User: What surface of the YbjN domain-containing protein from Eubacteriales does this minibinder cover?

Target: MAEVNMQKAKEVFDALVEMLDTRDWKYDKFEEDLVIKSGIKGEDLPIEFIIVVKPKNQVVQLLSRLPFQIPEDKRVDAAIAVCVANNGLVDGSFDYDIGDGDITFRLTCSYRESFLSADLFEYMILVSAGTIDDYNDKFFMIAKDMMSVQQFIEKENA

Starting binder: MEYEFITINEDEEEEEEELLDEYADKLAEKLREKYGIEDVEEPIEEYKEDYREFIDELYEELEERR

Predicted starting complex, target first:
């Protein structure tokens, strides 16, 4: 069984923390878990996220759950919307749990045989925030029956 | 592009409600101006309840990690 390189994982985590401190970006640190947690004021909905270093997989992963659930009667429509949104993304993806209606954005970078720069950590956060900002209002509108999935598809194809 | 970063651990009940009101106002404005939706009062009140539930779940998750 291969040993997990905890020293490199800690170095990656410390570099993430250093980047956040250098930019004076606010966060909560959970060092035992190799997790940071923060929030960004989005254009119209909050963006709450974590970044976790996973030593076994040698990845850094950003996760952000949207602040609402898709109701049962919209879950198939939302599945279509998530599929359409993901098809347009360069990086990251929306994970969707049709069983409970949670939509979570996920973006993962590997540090296997490499090193993650401060610019790459910044990229992870800014691309995720921008992508979530682009879609969270539309997912909200689908959930509240304010936009049909057909209207959503039309806007994505425009 | 300049984002404002905020933390959950420093949120107090009063500050949390002020932030929620800010998000509600921004969302209502966007629905009216960008999407032409006039009747936003009920969806906005539902959003406020969804947000409160979401935040409660985040606090529970944070307590489990500590």
């Amino acid at each position: 069984m291969a040993e997990v390189n905890m020293q490199k994982a800690k170095e990656v985590f410390d570099a993430l923390v250093e980047m956040l401190d250098t930019r004076d970006w606010k966060y909560d640190k959970f060092e035992e878990d190799l997790v940071i947690k923060s929030g960004i004021k989005g254009e119209d909905l909050p963006i709450e996220f974590i970044i976790v270093v996973k030593p076994k997989n040698q990845v850094v992963q950003l996760l952000s759950r949207l602040p609402f659930q898709i109701p049962e009667d919209k879950r198939v429509d939302a599945a279509i919307a998530v599929c359409v949104a993901n098809n347009g993304l360069v990086d990251g993806s929306f994970d969707y749990d049709i069983g409970d209606g949670d939509i979570t954005f996920r973006l993962t970078c590997s540090y296997r045989e490499s090193f993650l720069s401060a610019d790459l950590f910044e990229y992870m956060i800014l691309v995720s925030a921008g992508t979530i900002d682009d879609y969270n209002d539309k997912f909200f509108m689908i959930a509240k029956d304010m936009m049909s999935v057909q209207q959503f598809i039309e806007k994505e194809n425009a | 592009m300049e984002y404002e970063f905020i933390t959950i651990n420093e949120d107090e009940e009063e500050e949390e409600e002020e932030l929620l009101d800010e998000y509600a106002d921004k969302l209502a404005e966007k629905l009216r101006e960008k999407y032409g939706i006039e009747d936003v009062e009920e969806p906005i009140e539902e959003y406020k309840e969804d947000y409160r539930e979401f935040i409660d779940e985040l606090y529970e998750e944070l307590e489990e990690r500590r």

Expert: It covers the target's strands around Gly39 and Glu48, the loop between them, and a helical patch around Phe140, using an N-terminal loop and two helices. All structures and binding effects here come from computation, not experiment. Each mutant is compared with its parent, the best design so far.

User: Does the mutant with Tyr3Phe, Leu27Lys, Tyr47Asp and Leu58Val bind more tightly or more loosely?

Expert: Far more loosely, by prediction, so the parent stays. No reliable bound arrangement emerges. The binder's Leu27 and Tyr47, one on each helix, normally rest against the target's Phe140. Charges there may be costly, but no edit can be singled out.

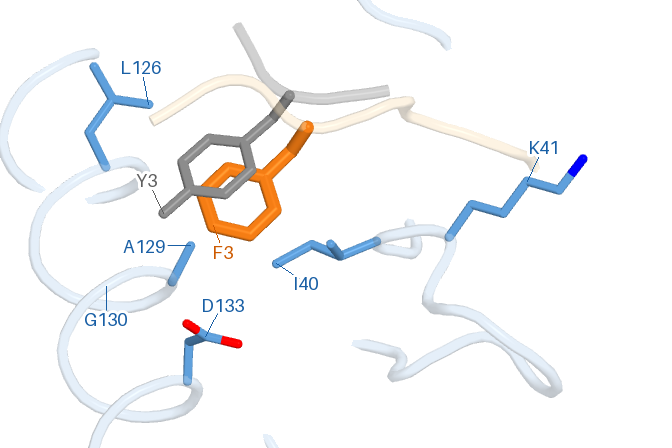
Tyr3Phe near the target's Ile40, Leu126 and Ala129, with old side chain gray, new orange and target residues blue. Only one of the repeated predictions is pictured each time, with dashes for its possible hydrogen bonds; the description keeps to bonds found in a majority of the models.

User: Could Glu10Arg with Lys30Thr boost binding?

Expert: Yes, a gain is predicted, and this becomes the parent. In helix 1, Thr30 replaces lysine's salt bridges to the target's Asp44 and Asp137 with a hydrogen bond to Asp44, while the binder's Lys34 takes over Asp137. Loop position 10 makes no lasting contact either way, though credit cannot be divided.

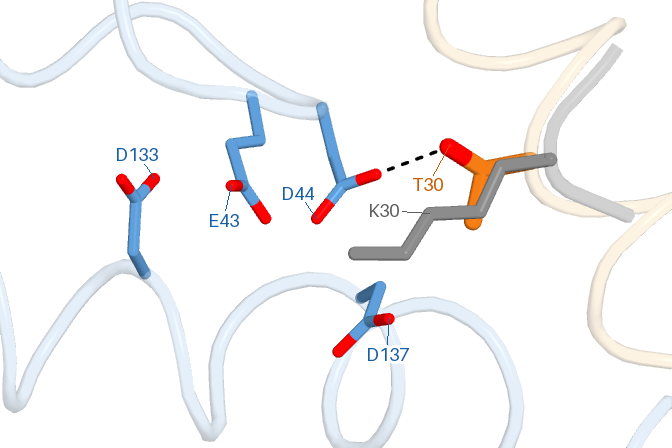
Lys30Thr beside the target's Asp44 and Asp137.

User: Does Ile55Leu cost anything?

Expert: No, computed binding holds, and the parent stays. In helix 2, Ile55 touches the target's Glu48 and leucine does not, suggesting that this contact matters little.

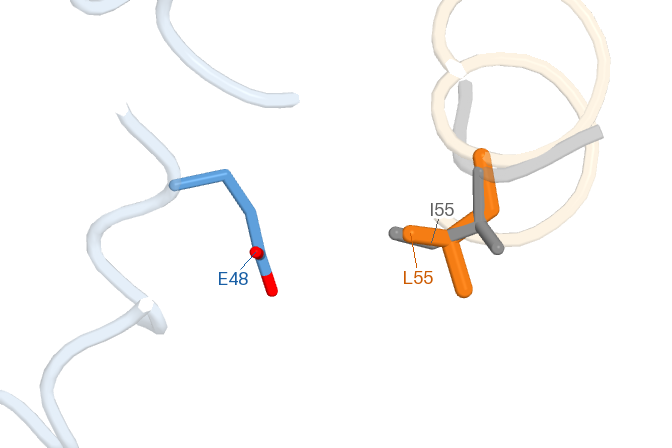
Ile55Leu beside the target's Glu48.

User: Is binding tighter or looser with Asp50Glu?

Expert: Tighter in the model, and the edit is kept. This helix 2 residue retains its salt bridge to the target's Lys144 and now also lies against Phe68. The extra methylene plausibly lets it serve both. The binder's Tyr47 and Tyr51 also reach the target's Pro67.

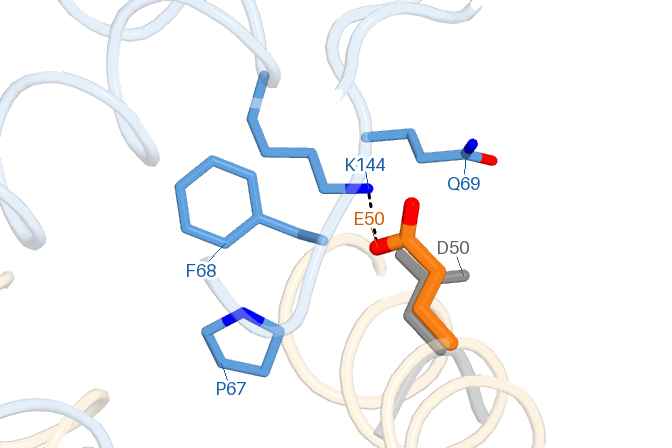
Asp50Glu with the target's Phe68 and Lys144.

User: Could Tyr23Gln strengthen binding?

Expert: Yes, the predicted gain is large, making this the parent. In helix 1, tyrosine touches the target's Lys41 and Pro46, while glutamine keeps only Pro46. That loss does not explain the gain, though a slimmer polar side chain may fit this loop better.

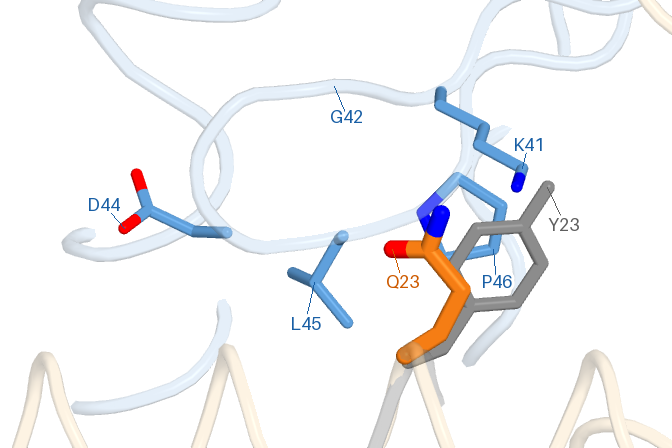
Tyr23Gln beside the target's Lys41 and Pro46.

User: Is there a cost to combining Phe5Arg, Ile6Val, Tyr51Met and Phe54Trp?

Expert: Yes, a large predicted loss, so none is carried forward. In the binder's loop, Arg5 gives up the target's hydrophobic Ile40, Phe49 and Ile125 and pairs with Glu122, while Val6 keeps its backbone bond to Gly39. In helix 2, Met51 loses the target's Pro67, and Trp54 adds bulk nearby. Blame cannot be assigned.

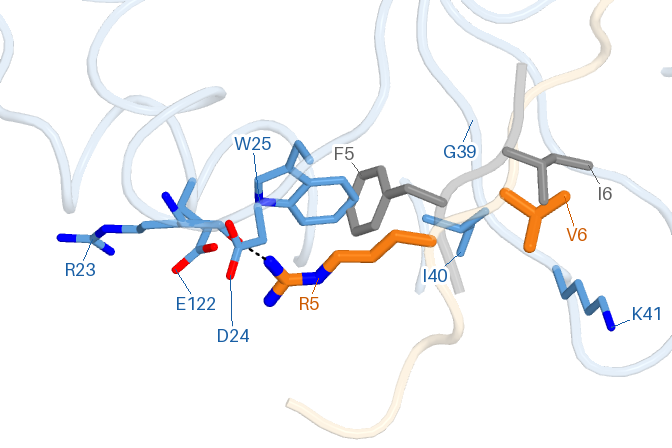
Phe5Arg and Ile6Val near the target's Trp25, Gly39, Ile40 and Glu122.

User: Do Tyr3Trp, Ile6Val, Thr7Gln and Pro43Ala together tighten or loosen binding?

Expert: They are predicted to tighten it, and all four enter the parent. Trp3 keeps the target's Ile40 and Ala129 and trades Leu126 for Asp133. Gln7 adds hydrogen bonds to the target's Asp28 and Tyr27 backbone, and Val6 stays bonded to Gly39. In helix 2, Ala43 loses the target's Met146. The new bonds may help, but nothing isolates them.

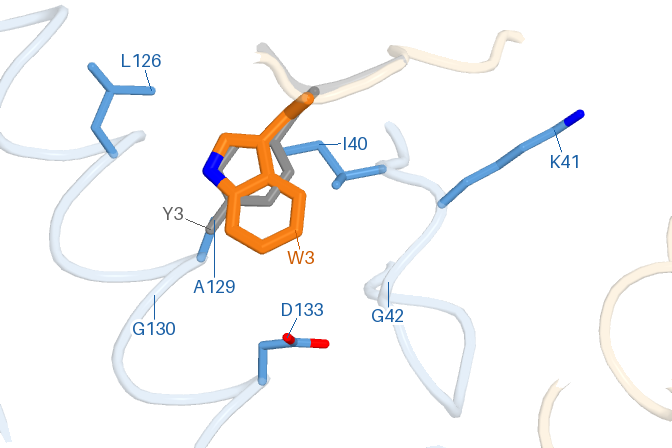
Tyr3Trp near the target's Ile40, Ala129 and Asp133.

User: Could Phe5Pro with Ile8Phe improve binding?

Expert: No, modelled binding falls sharply, and the parent stays. Phe5 sits against the target's Trp25, Ile40 and Ile125, whereas proline reaches only Trp25. Further along the loop, Phe8 presses on the target's Pro46 and Glu48, where isoleucine hardly makes contact. Lost packing and added crowding could both contribute.

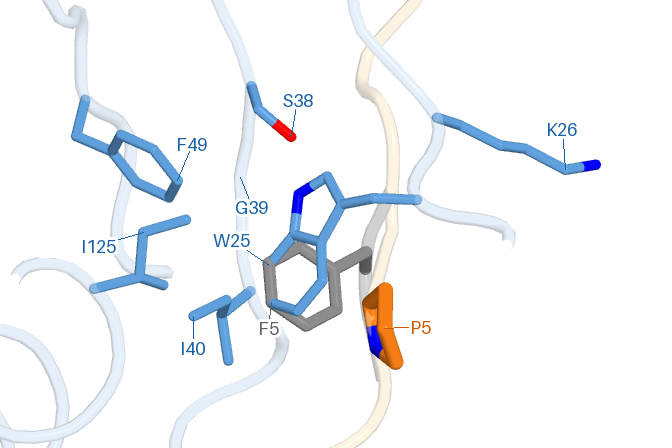
Phe5Pro among the target's Trp25, Ile40 and Ile125.

User: Does Phe54Trp alone cost anything?

Expert: Yes, a great deal of predicted binding, so Phe54 stays. Tryptophan keeps the target's Glu48, Arg65, Leu66 and Pro67 and even adds hydrogen bonds to the backbone. However, the binder's Tyr51 loses its hydrogen bond to Glu48 and its contact with Pro67. The larger ring probably disturbs its helix 2 neighbours.

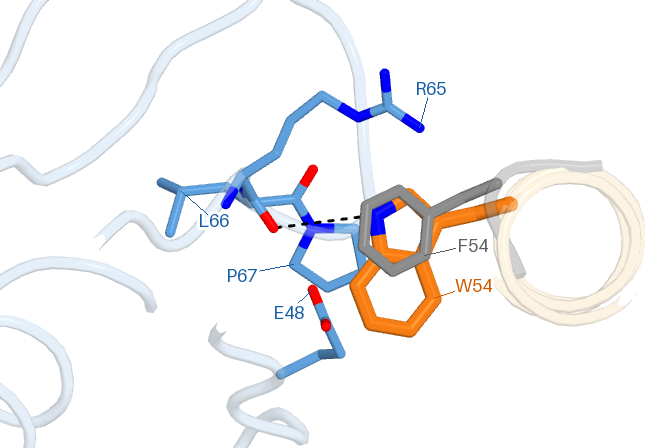
Phe54Trp with the target's Glu48, Arg65, Leu66 and Pro67.

User: Is the mutant with Glu4Lys and Glu46Asp tighter or looser?

Expert: Looser, by prediction, and it is dropped. Glu4 holds the target's Lys41 by a salt bridge and a backbone hydrogen bond. Lysine loses both, perhaps through repulsion, and the binder's loop shifts. In helix 2, the shorter Asp46 loses the salt bridge to the target's Lys144. Either edit could be responsible.

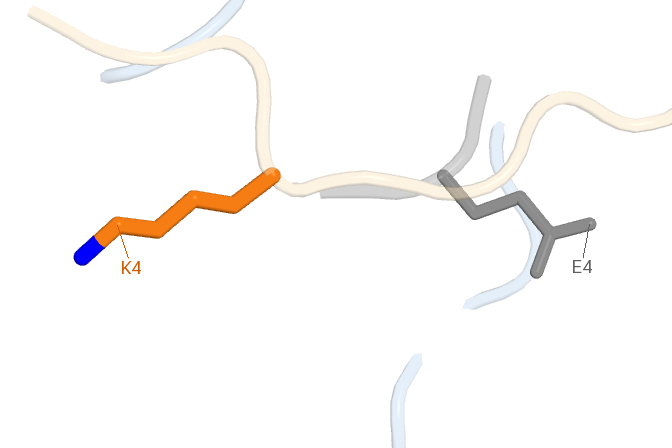
Glu4Lys, with the old binder overlaid on the new pose and no target residue near enough to draw.

User: Could Ile8Phe with Leu58Ile boost binding?

Expert: No, a large drop is expected, and the parent stays. Phe8 lies against the target's Gly39 and Glu48. In helix 2, Ile58 settles on the target's Lys37, which leucine only grazes, and the binder's Tyr59 loses its hydrogen bond to that lysine. Both Phe8 mutants lose this bond, hinting at crowding.

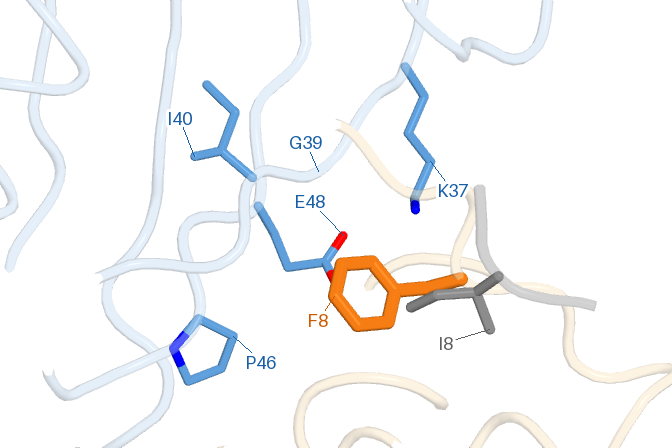
Ile8Phe near the target's Lys37, Gly39 and Glu48.

User: Does Tyr35His cost any binding?

Expert: No, predicted binding stays level, and Tyr35 remains. In helix 1, histidine preserves the hydrogen bond to the target's Asp137 and the contact with Met141, but loses Met147. A smaller polar ring seems sufficient.

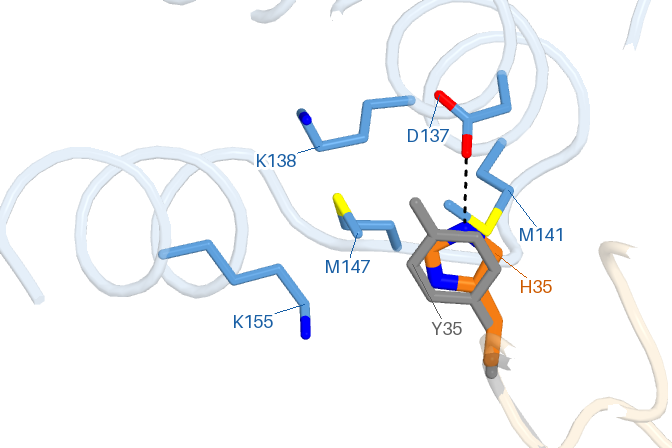
Tyr35His with the target's Asp137, Met141 and Met147.

User: Does Tyr59Arg bind more tightly or more loosely?

Expert: More loosely in the model, so the parent stays. From helix 2, tyrosine leans on the target's Lys37 and hydrogen-bonds to it. Arginine scarcely reaches it, plausibly because the positive charges repel.

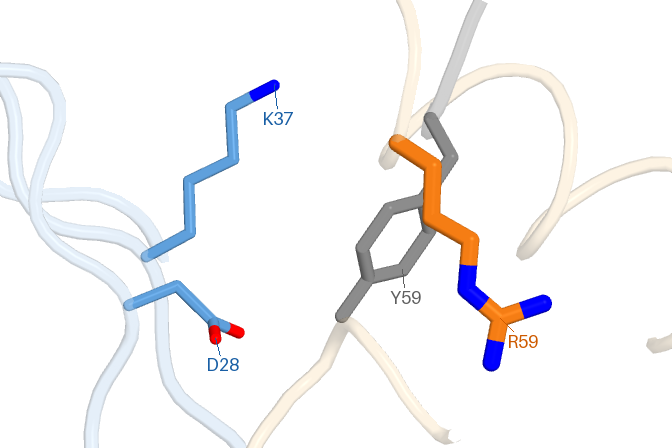
Tyr59Arg near the target's Asp28 and Lys37.

User: Could Phe5Pro by itself improve binding?

Expert: No, it is predicted to reduce binding and is not kept. Proline touches the target's Trp25, Ile40 and Leu126 but loses Ile125, and the binder's Trp3 leaves its site. This suggests that phenylalanine anchors the loop in a way the small, rigid proline cannot.

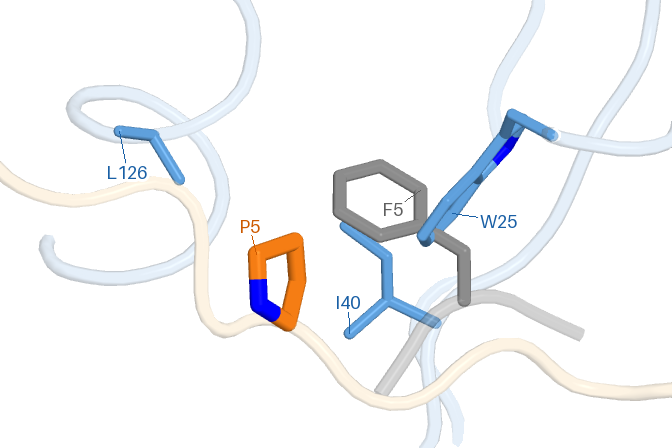
Phe5Pro near the target's Trp25, Ile40 and Leu126, with the old binder overlaid on the new pose.

User: Is there a cost to Leu58Ile alone?

Expert: No, computed binding holds, and the parent stays. Both side chains only skim the target's Lys37, Glu48 and Arg65. That points to Ile8Phe as the likelier problem in their earlier pairing.

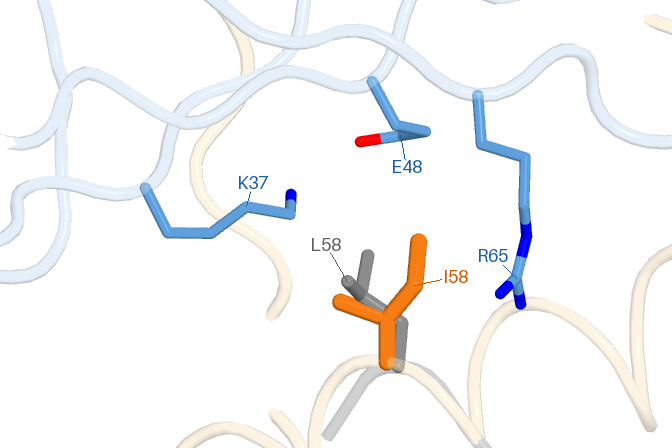
Leu58Ile near the target's Lys37, Glu48 and Arg65.

User: Is binding tighter or looser with Phe54Trp and Leu62Phe?

Expert: Far looser, by prediction, so neither is kept. Trp54 loses the target's Arg65, and the binder's Tyr51 again loses its bond to Glu48 and contact with Pro67. Later in helix 2, Phe62 keeps the target's Phe30 but trades Lys37 for Asp28. Phe54Trp alone causes a large drop, so the effect of Leu62Phe is unclear.

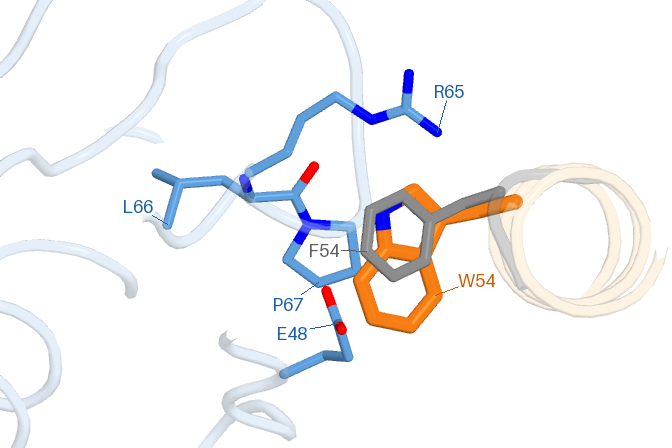
Phe54Trp with the target's Glu48, Arg65, Leu66 and Pro67.

User: Which design is best overall?

Expert: The one carrying Tyr3Trp, Ile6Val, Thr7Gln, Glu10Arg, Tyr23Gln, Lys30Thr, Pro43Ala and Asp50Glu, which is predicted to bind far better than the start.

Its sequence: MEWEFVQINRDEEEEEEELLDEQADKLAETLREKYGIEDVEEAIEEYKEEYREFIDELYEELEERR

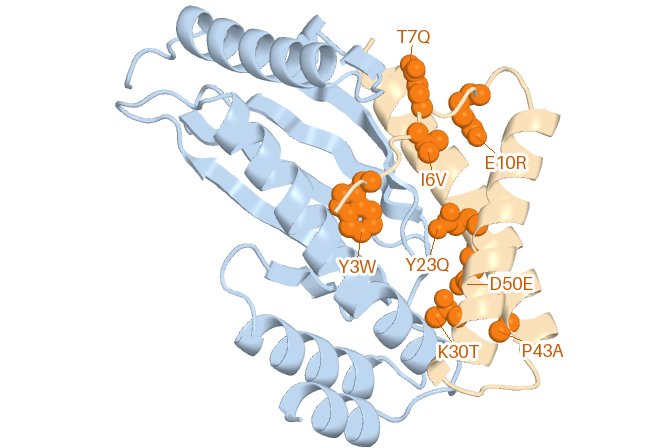
The final complex, with target pale blue, binder pale orange and changed side chains as orange spheres.

User: What does this target want from a binder?

Expert: In the binder's loop, the predictions favor aromatics at 3 and 5 against the target's Ile40, with backbone bonds to its Gly39 and Lys41. They favor glutamates at 4, 46 and 50, facing the target's Lys41 and Lys144.

In helix 1, they favor glutamine at 23, which in the final model hydrogen-bonds to the backbone of the target's Gly42 and Leu45. The binder's Leu27, Leu31 and Tyr47 cover the hydrophobic patch around the target's Phe140 and Met141. In helix 2, the predictions favor Phe54, with Tyr51 and Tyr59 bonding to the target's Glu48 and Lys37. Binder positions 35, 55 and 58 tolerate similar side chains.

They disfavor tryptophan at 54, proline at 5 and arginine at 59. On evidence from combined edits only, they also argue against a bulky ring at 8, lysine at 4 and charges on the hydrophobic patches.